Substitutions in a Nanobody Against the Peptide Chaperone PqqD

The target is the pyrroloquinoline quinone biosynthesis peptide chaperone PqqD, from Acidobacteriota.

Target sequence: MVRARVAELTDASVPKFAAGCRWGGPTEAPVVLFPEGAIRVEGTGRVILELCDGHFSLAEIVQKLETQFILAPKGKISADVRTFLEQLHAKRIVDY

Starting nanobody, with residues numbered sequentially along the chain: EVQLVESGGGLVQAGGSLRLSCVASGIIVETRMLAWYRQPPGNERDWVATISRFFTAYADSVKGRFTVSRDNAKNTLYLQMNSLEPEDTATYYCWDEPSRIWGQGTLVTVSS

Here is the predicted structure of the unmutated complex.
């Protein structure tokens, strides 16, 4: 089958680093190391990924970020978190 | 309609540098997940680098030598290539992940 089903991201999903992925690099400029290369995550993306430790559902991650970023437009944090995790899942950096 | 136009390719000696540009229309570069790929002669396209609002990522083969960046005012994606080697010879393509649109490519030839 040409199209493999990608795991869907839902509010109950519990994202975590995929196998072979870990934090690395200099302390002041950390990166995520993965088998094909390295990824530098900045700003909001870094905050999101720090919560992807296998202990929080997507709903919990969004809620935590919404309490931290109270000036964000309604729905924007949820949309950004979903987009970010889907992008990293496509690169095989995050599983959920 | 999404269009991506690469430029800046050419002939360069090993150890040299080159900056590629990808001018976009129909999208706002600042908000997109964009990538550089390259296709060496007779080979498949290989991922080189990705940039989004949230991250930059590099293949191991180019890490530390190449830098992806963007100029949001010019709606342009860049690839700064340093310490070039003959193995970097390829046609370089800009790619917009959401639309799955390729540019037409720009040829980079690195001579030994």
């Amino acid at each position: 089958m040409v199209r493999a089903r990608v795991a869907e991201l839902t509010d109950a999903s519990v994202p975590k680093f995929a196998a072979g992925c870990r934090w690395g690099g200099p302390t002041e400029a950390p990166v995520v190391l993965f088998p094909e290369g390295a990824i530098r995550v900045e700003g909001t993306g870094r905050v999101i990924l720090e919560l992807c430790d296998g202990h929080f559902s997507l709903a919990e991650i969004v809620q935590k970020l919404e309490t931290q970023f109270i000036l964000a437009p309604k729905g924007k944090i949820s949309a950004d978190v979903r987009t970010f995790l889907e992008q990293l899942h496509a690169k095989r950096i995050v599983d959920y | 309609e999404v269009q991506l136009v690469e430029s800046g390719g050419g002939l360069v000696q090993a150890g040299g540098s080159l900056r590629l540009s990808c001018v976009a229309s129909g999208i706002i570069v600042e908000t997109r997940m964009l990538a550089w790929y390259r296709q060496p002669p007779g080979n498949e396209r290989d991922w080189v680098a990705t940039i989004s609002r949230f991250f930059t990522a590099y293949a191991d083969s180019v890490k530390g030598r190449f830098t992806v960046s963007r100029d949001n005012a010019k709606n342009t994606l860049y690839l700064q290539m340093n310490s070039l080697e003959p193995e970097d010879t390829a046609t370089y393509y800009c790619w917009d992940e959401p639309s799955r649109i390729w540019g037409q490519g720009t040829l980079v030839t690195v001579s030994s």

The structures and the binding outcomes below are all computed, the outcomes being judged from the interfaces of predicted structures; nothing was measured.

1. The first round made T50N+A59R, two substitutions in CDR2. The pair was predicted to improve binding, and it became the template. Thr50 had only grazed the target's Lys91, whereas Asn50 formed a hydrogen bond with it and lay against it. Residue 59 stayed at the margin, close to Gly37 and Glu36 of the target, as alanine and as arginine alike. The polar amide of asparagine probably suited Lys91 better than the smaller threonine, but the two changes were not tested apart.

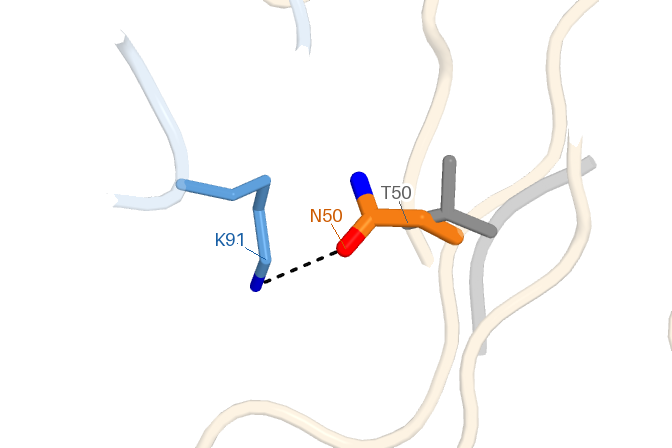
Close-up of T50N, with the old side chain in gray, the new one in orange and the target's Lys91 in blue. The close-ups each come from a single predicted structure, whose polar contacts are dashed; the text follows the consensus of the predictions, so the two can differ.

2. Next came A57E+E97D, one substitution in CDR2 and one in CDR3. Together they were predicted to impair binding severely, and the template stayed as it was. Ala57 had rested against the target's Ile39, a strand residue, while Glu97 lay loosely beside Ala90. With both changes, the nanobody could no longer be placed reliably on the target. A larger, charged side chain facing Ile39 is a plausible cause, though the pair leaves the blame unassigned.

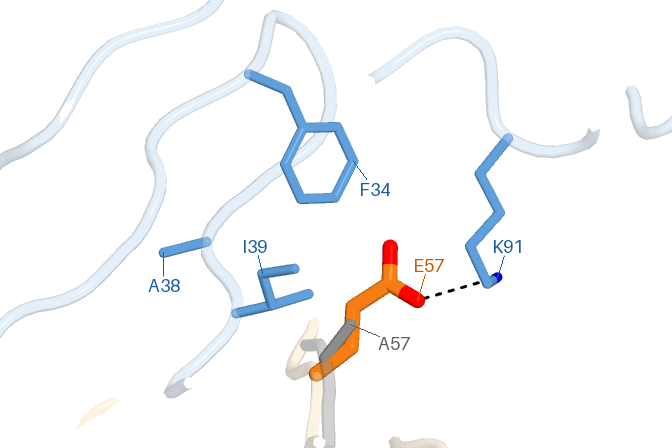
Close-up of A57E, with the target's Phe34, Ala38, Ile39 and Lys91.

3. R53Y, in CDR2, was predicted to destabilize the complex by a wide margin, and it was not kept. Arg53 had formed a salt bridge with the target's Asp80, despite sitting near the like-charged Lys76. With tyrosine, the model gave no dependable placement at all. Tyrosine is neutral and cannot replace that salt bridge, which probably accounts for much of the loss.

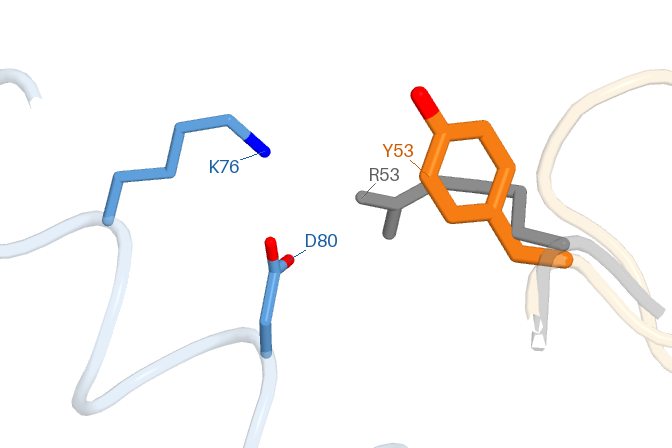
Close-up of R53Y laid onto the earlier design's pose, with the target's Lys76 and Asp80.

4. Y58R, also in CDR2, was predicted to bind better than the template and replaced it. The listed contact was the same before and after: a hydrogen bond between the backbone of residue 58 and the backbone of the target's Ala38. Since that bond does not depend on the side chain, the contacts do not explain the gain.

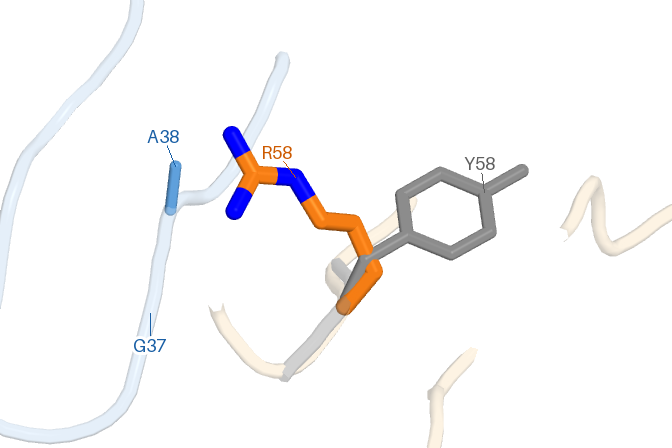
Close-up of Y58R, with the target's Gly37 and Ala38.

5. Round five returned to position 53 with R53E, which was predicted to bind far more weakly; the template was unchanged. Arginine's salt bridge with the target's Asp80 disappeared, and Glu53 made only slight contact with Asp80 and Lys76. Glutamate carries the same charge as Asp80, so an attraction was probably exchanged for a repulsion.

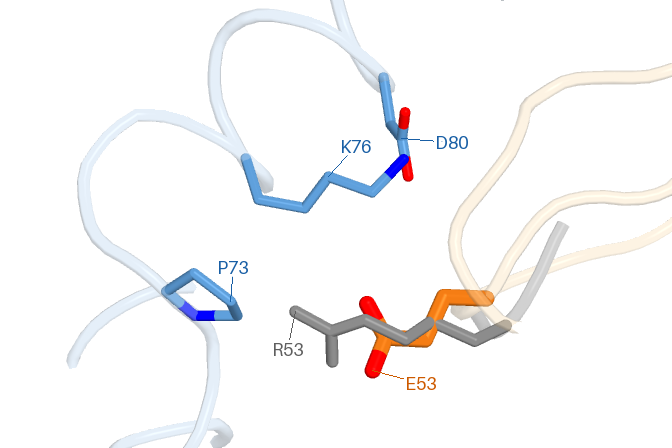
Close-up of R53E, the old binder laid onto the new pose, with the target's Pro73, Lys76 and Asp80.

6. R58S put a small side chain at the position altered two rounds earlier. It was predicted to impair binding greatly, so Arg58 remained. The backbone hydrogen bond to the target's Ala38 survived, and no other listed contact changed. Serine is much shorter than arginine, and the lost bulk may matter here, but the contacts themselves do not show why.

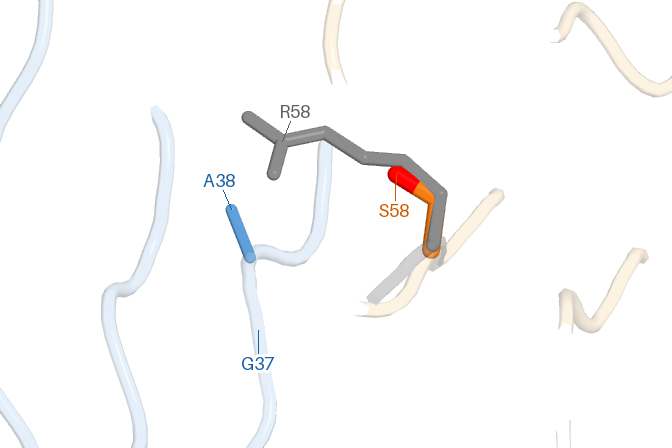
Close-up of R58S, with the target's Gly37 and Ala38.

7. R32G+R59K combined a CDR1 substitution with one in CDR2. The pair was predicted to bind worse, and was set aside. Arg32 had made slight contact with the target's Gln87, and Gly32 made none that lasted. Lys59 kept the same loose approach to Glu36 and Gly37 as Arg59, with the positive charge retained. The binder's Asp60 even gained a contact with Gly37. Losing the side chain at position 32 may have cost more than the mild change at 59, but the round does not separate them.

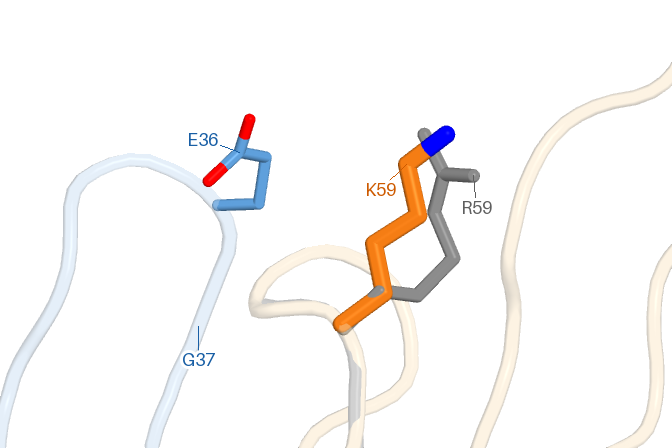
Close-up of R59K, with the target's Glu36 and Gly37.

8. S52G+F55W altered two CDR2 positions at once. The double substitution was predicted to stabilize the complex, and it became the new template. Ser52 gave up a hydrogen bond to the target's Gln87, leaving Gly52 with only light contact there. Phe55 had lain against Ile39, Val41, Gln87 and Leu88; Trp55 kept all but Val41, added Phe84 and Lys91, and formed its own hydrogen bond with Gln87. Elsewhere, the backbone of Thr31 bonded to Gln87, Met33 reached Ala90, and contact with Thr83 passed from Phe54 to Arg53. Tryptophan's larger aromatic surface, with a polar group phenylalanine lacks, probably helped, although glycine's share is unknown.

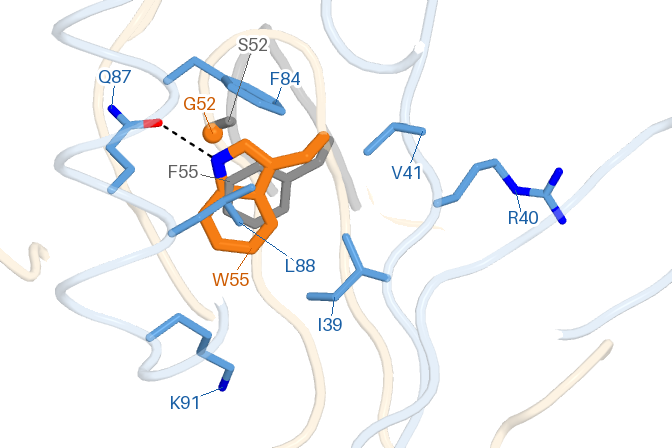
Close-up of S52G+F55W, with the target's Ile39, Arg40, Val41, Phe84, Gln87, Leu88 and Lys91.

9. F54W enlarged the neighboring aromatic residue. It was predicted to leave binding about the same, and the template was retained. Both residues kept the backbone hydrogen bond with the target's Glu42 and lay against Thr44, Gly45, Asp80 and Phe84; tryptophan merely added Ile48. Phenylalanine probably filled most of this site already, so the extra size brought little.

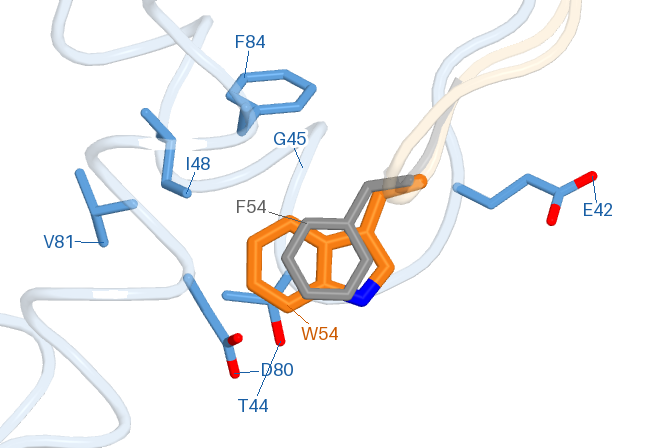
Close-up of F54W, with the target's Glu42, Thr44, Gly45, Ile48, Asp80, Val81 and Phe84.

10. T56E introduced a negative charge into CDR2. It was predicted to bind more weakly, and Thr56 was kept. The backbone hydrogen bond to the target's Arg40 was intact in both models, but Glu56 came close to Glu42. Repulsion between the two like charges is the likely reason.

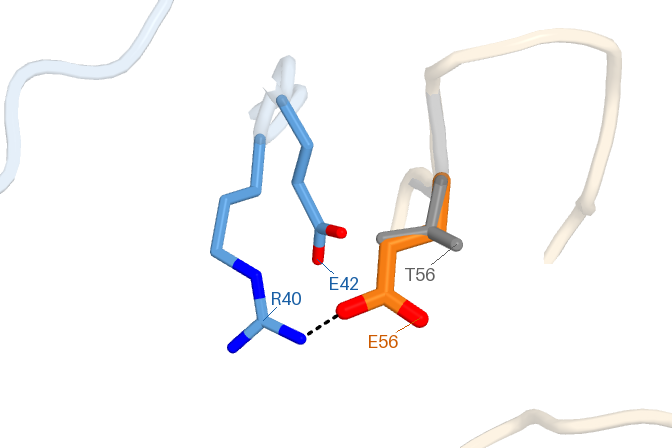
Close-up of T56E, with the target's Arg40 and Glu42.

11. M33D+R58Y paired a CDR1 substitution with a return to the starting residue at 58. Binding was predicted to be far worse, and neither change was carried forward. Met33 had lain against the target's Gln87, Ala90 and Lys91; Asp33 kept Gln87 and gained a salt bridge with Lys91, as did the binder's Glu97. Against that, Trp47 lost Glu36 and Lys91, Asn50 lost its hydrogen bond to Lys91, and residue 58 lost its backbone bond to Ala38. The new charge pairs apparently did not repay those losses, whichever substitution caused them.

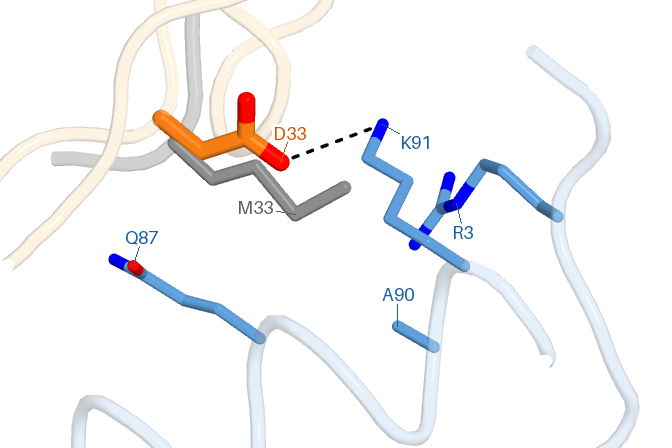
Close-up of M33D, with the target's Arg3, Gln87, Ala90 and Lys91.

12. A57L+E97W enlarged side chains in CDR2 and CDR3. The pair was predicted to destabilize the complex strongly, and the template stood. Ala57 still rested against the target's Ile39, while Glu97 now had no lasting contact. No trustworthy arrangement emerged with leucine and tryptophan in their places. Leucine is greasy, as Ile39 is, so if position 57 was responsible, size is the likelier problem than polarity.

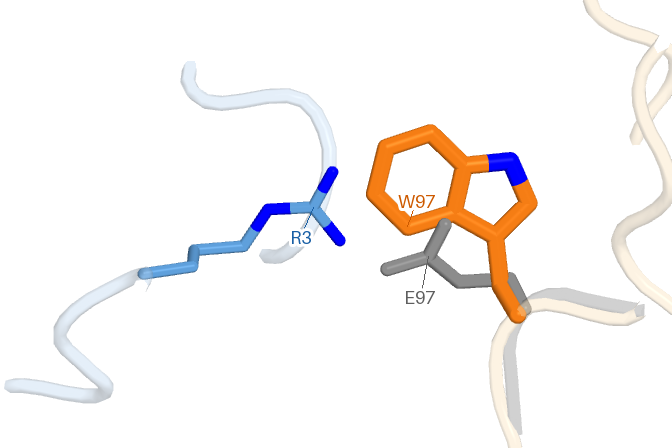
Close-up of E97W laid onto the earlier design's pose, with the target's Arg3.

13. F54L+W55E changed both adjoining aromatic residues of CDR2. The result was predicted to bind far worse and was dropped. Phe54 had covered the target's Thr44, Gly45, Asp80 and Phe84, and Trp55 had covered Ile39, Phe84, Gln87, Leu88 and Lys91. With the substitutions, the modelled complex lost any well-defined form. A charged glutamate is poorly suited to a site lined by Ile39, Phe84 and Leu88, but this round alone cannot clear leucine.

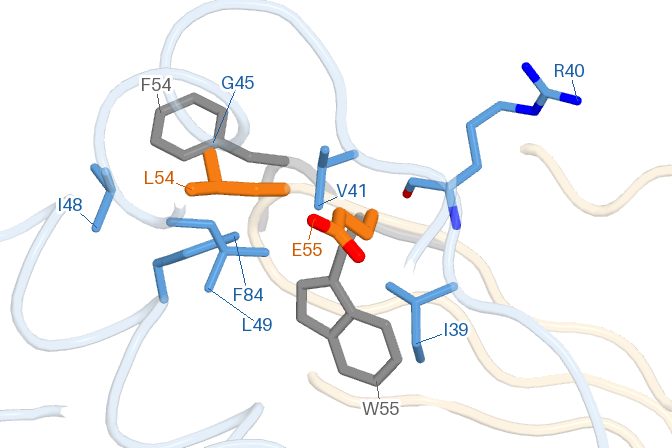
Close-up of F54L+W55E laid onto the earlier design's pose, with the target's Ile39, Arg40, Val41, Gly45, Ile48, Leu49 and Phe84.

14. F54L+R58F tried leucine at 54 again, with a different partner. Predicted binding was essentially unchanged, and the template was not replaced. Leu54 kept the backbone hydrogen bond to the target's Glu42 and its contact with Gly45 and Phe84, but gave up Thr44 and Asp80. Phe58 retained the backbone bond to Ala38. Leucine is still hydrophobic, which may be enough at 54, unless one substitution offset the other.

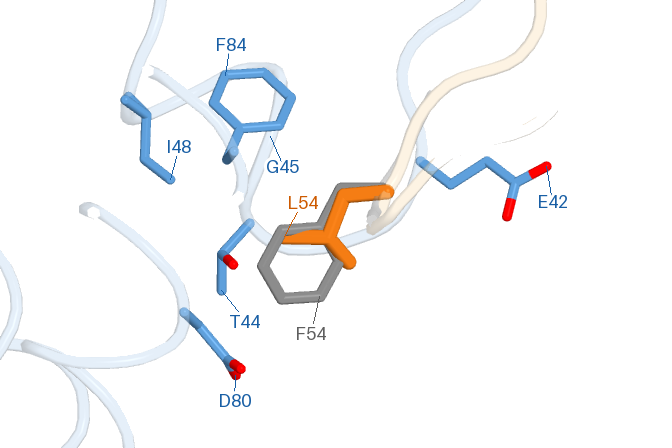
Close-up of F54L, with the target's Glu42, Thr44, Gly45, Ile48, Asp80 and Phe84.

15. G52D placed an acidic side chain where the template had none. It was predicted to impair binding drastically, so Gly52 stayed. Glycine had only skimmed the target's Gln87, yet with aspartate the nanobody found no settled position. The added bulk and charge were probably unwelcome so close to the target.

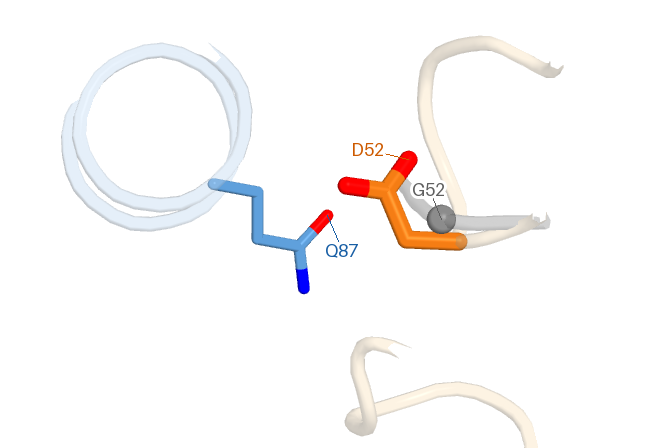
Close-up of G52D laid onto the earlier design's pose, with the target's Gln87.

16. T31L+W55V joined a CDR1 substitution to one in CDR2. The combination was predicted to bind much more weakly, and was rejected. Thr31 had used its backbone to hydrogen-bond the target's Gln87, and Trp55 had both covered Gln87 and bonded to it. The variant produced no reliable pose. Valine is hydrophobic but far smaller than tryptophan, and cannot form a side-chain hydrogen bond, so it may have been the costlier change.

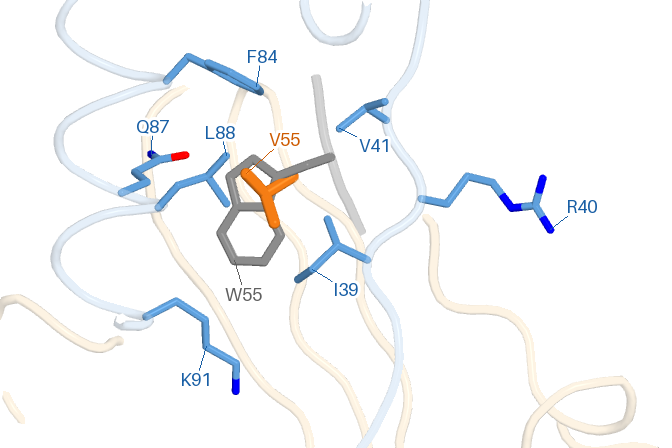
Close-up of W55V laid onto the earlier design's pose, with the target's Ile39, Arg40, Val41, Phe84, Gln87, Leu88 and Lys91.

17. R32L, tested alone, was predicted to destabilize the complex severely, and Arg32 was retained. Both side chains made only slight contact with the target's Gln87; the one listed loss was Met33's contact with Ala90. Leucine lacks arginine's charge, which may matter, but so small a change in contacts does not account for so large a drop.

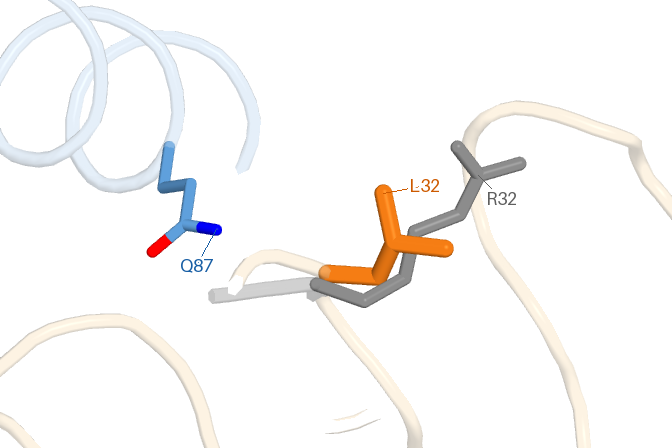
Close-up of R32L, with the target's Gln87.

18. N50Y+R58S revisited two CDR2 positions. Together they were predicted to bind far worse, and the template was left alone. Tyr50 still lay against the target's Lys91 but lost asparagine's hydrogen bond, while Ser58 kept its backbone bond to Ala38. Met33 lost Ala90 and Trp47 lost Lys91, though Glu97 gained a salt bridge with Lys91. R58S had been just as harmful on its own, so tyrosine's contribution cannot be judged.

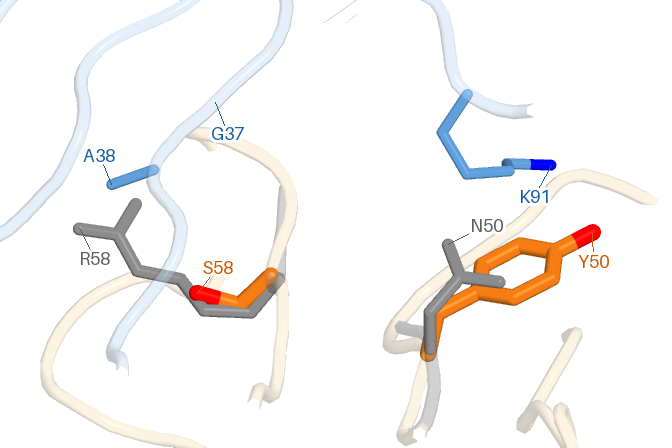
Close-up of N50Y+R58S, with the target's Gly37, Ala38 and Lys91.

The best design was therefore the template set in round 8, carrying T50N, S52G, F55W, Y58R and A59R. It was predicted to bind far better than the starting nanobody.

Final sequence: EVQLVESGGGLVQAGGSLRLSCVASGIIVETRMLAWYRQPPGNERDWVANIGRFWTARRDSVKGRFTVSRDNAKNTLYLQMNSLEPEDTATYYCWDEPSRIWGQGTLVTVSS

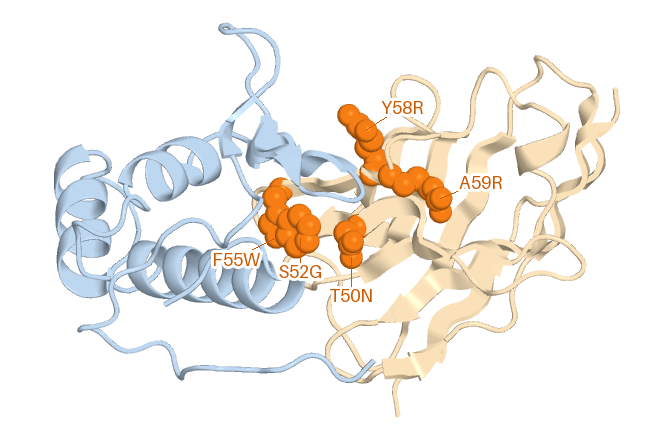
The whole final complex, with the target in pale blue, the binder in pale orange and the side chains that differ from the start as orange spheres.

What this target wants from a binder

The predictions favor a CDR2 that lies along the target's strand from Ala38 to Glu42 and reaches the helix bearing Asp80, Phe84, Gln87 and Lys91. Position 53 needs arginine's positive charge for Asp80; tyrosine and glutamate both failed there in the models. Position 55 favors a large aromatic, with tryptophan the best seen, though every test of it included a second substitution. Position 54 needs a hydrophobic side chain but seems tolerant of its size.

Some positions appear to want little. Alanine at 57 and glycine at 52 were the favored residues, and aspartate at 52 was clearly disfavored; the case against larger residues at 57 rests on paired changes. Position 56 should avoid a negative charge, because Glu42 is near. Asparagine at 50 and methionine at 33 suit the region around Lys91, again with the doubt that paired tests leave.

Arginine is favored at 32 and 58, although the contacts explain neither preference well. Serine at 58 was plainly poor, while phenylalanine was tolerated alongside F54L. A backbone hydrogen bond that survives a substitution is thus no assurance that predicted binding will survive with it.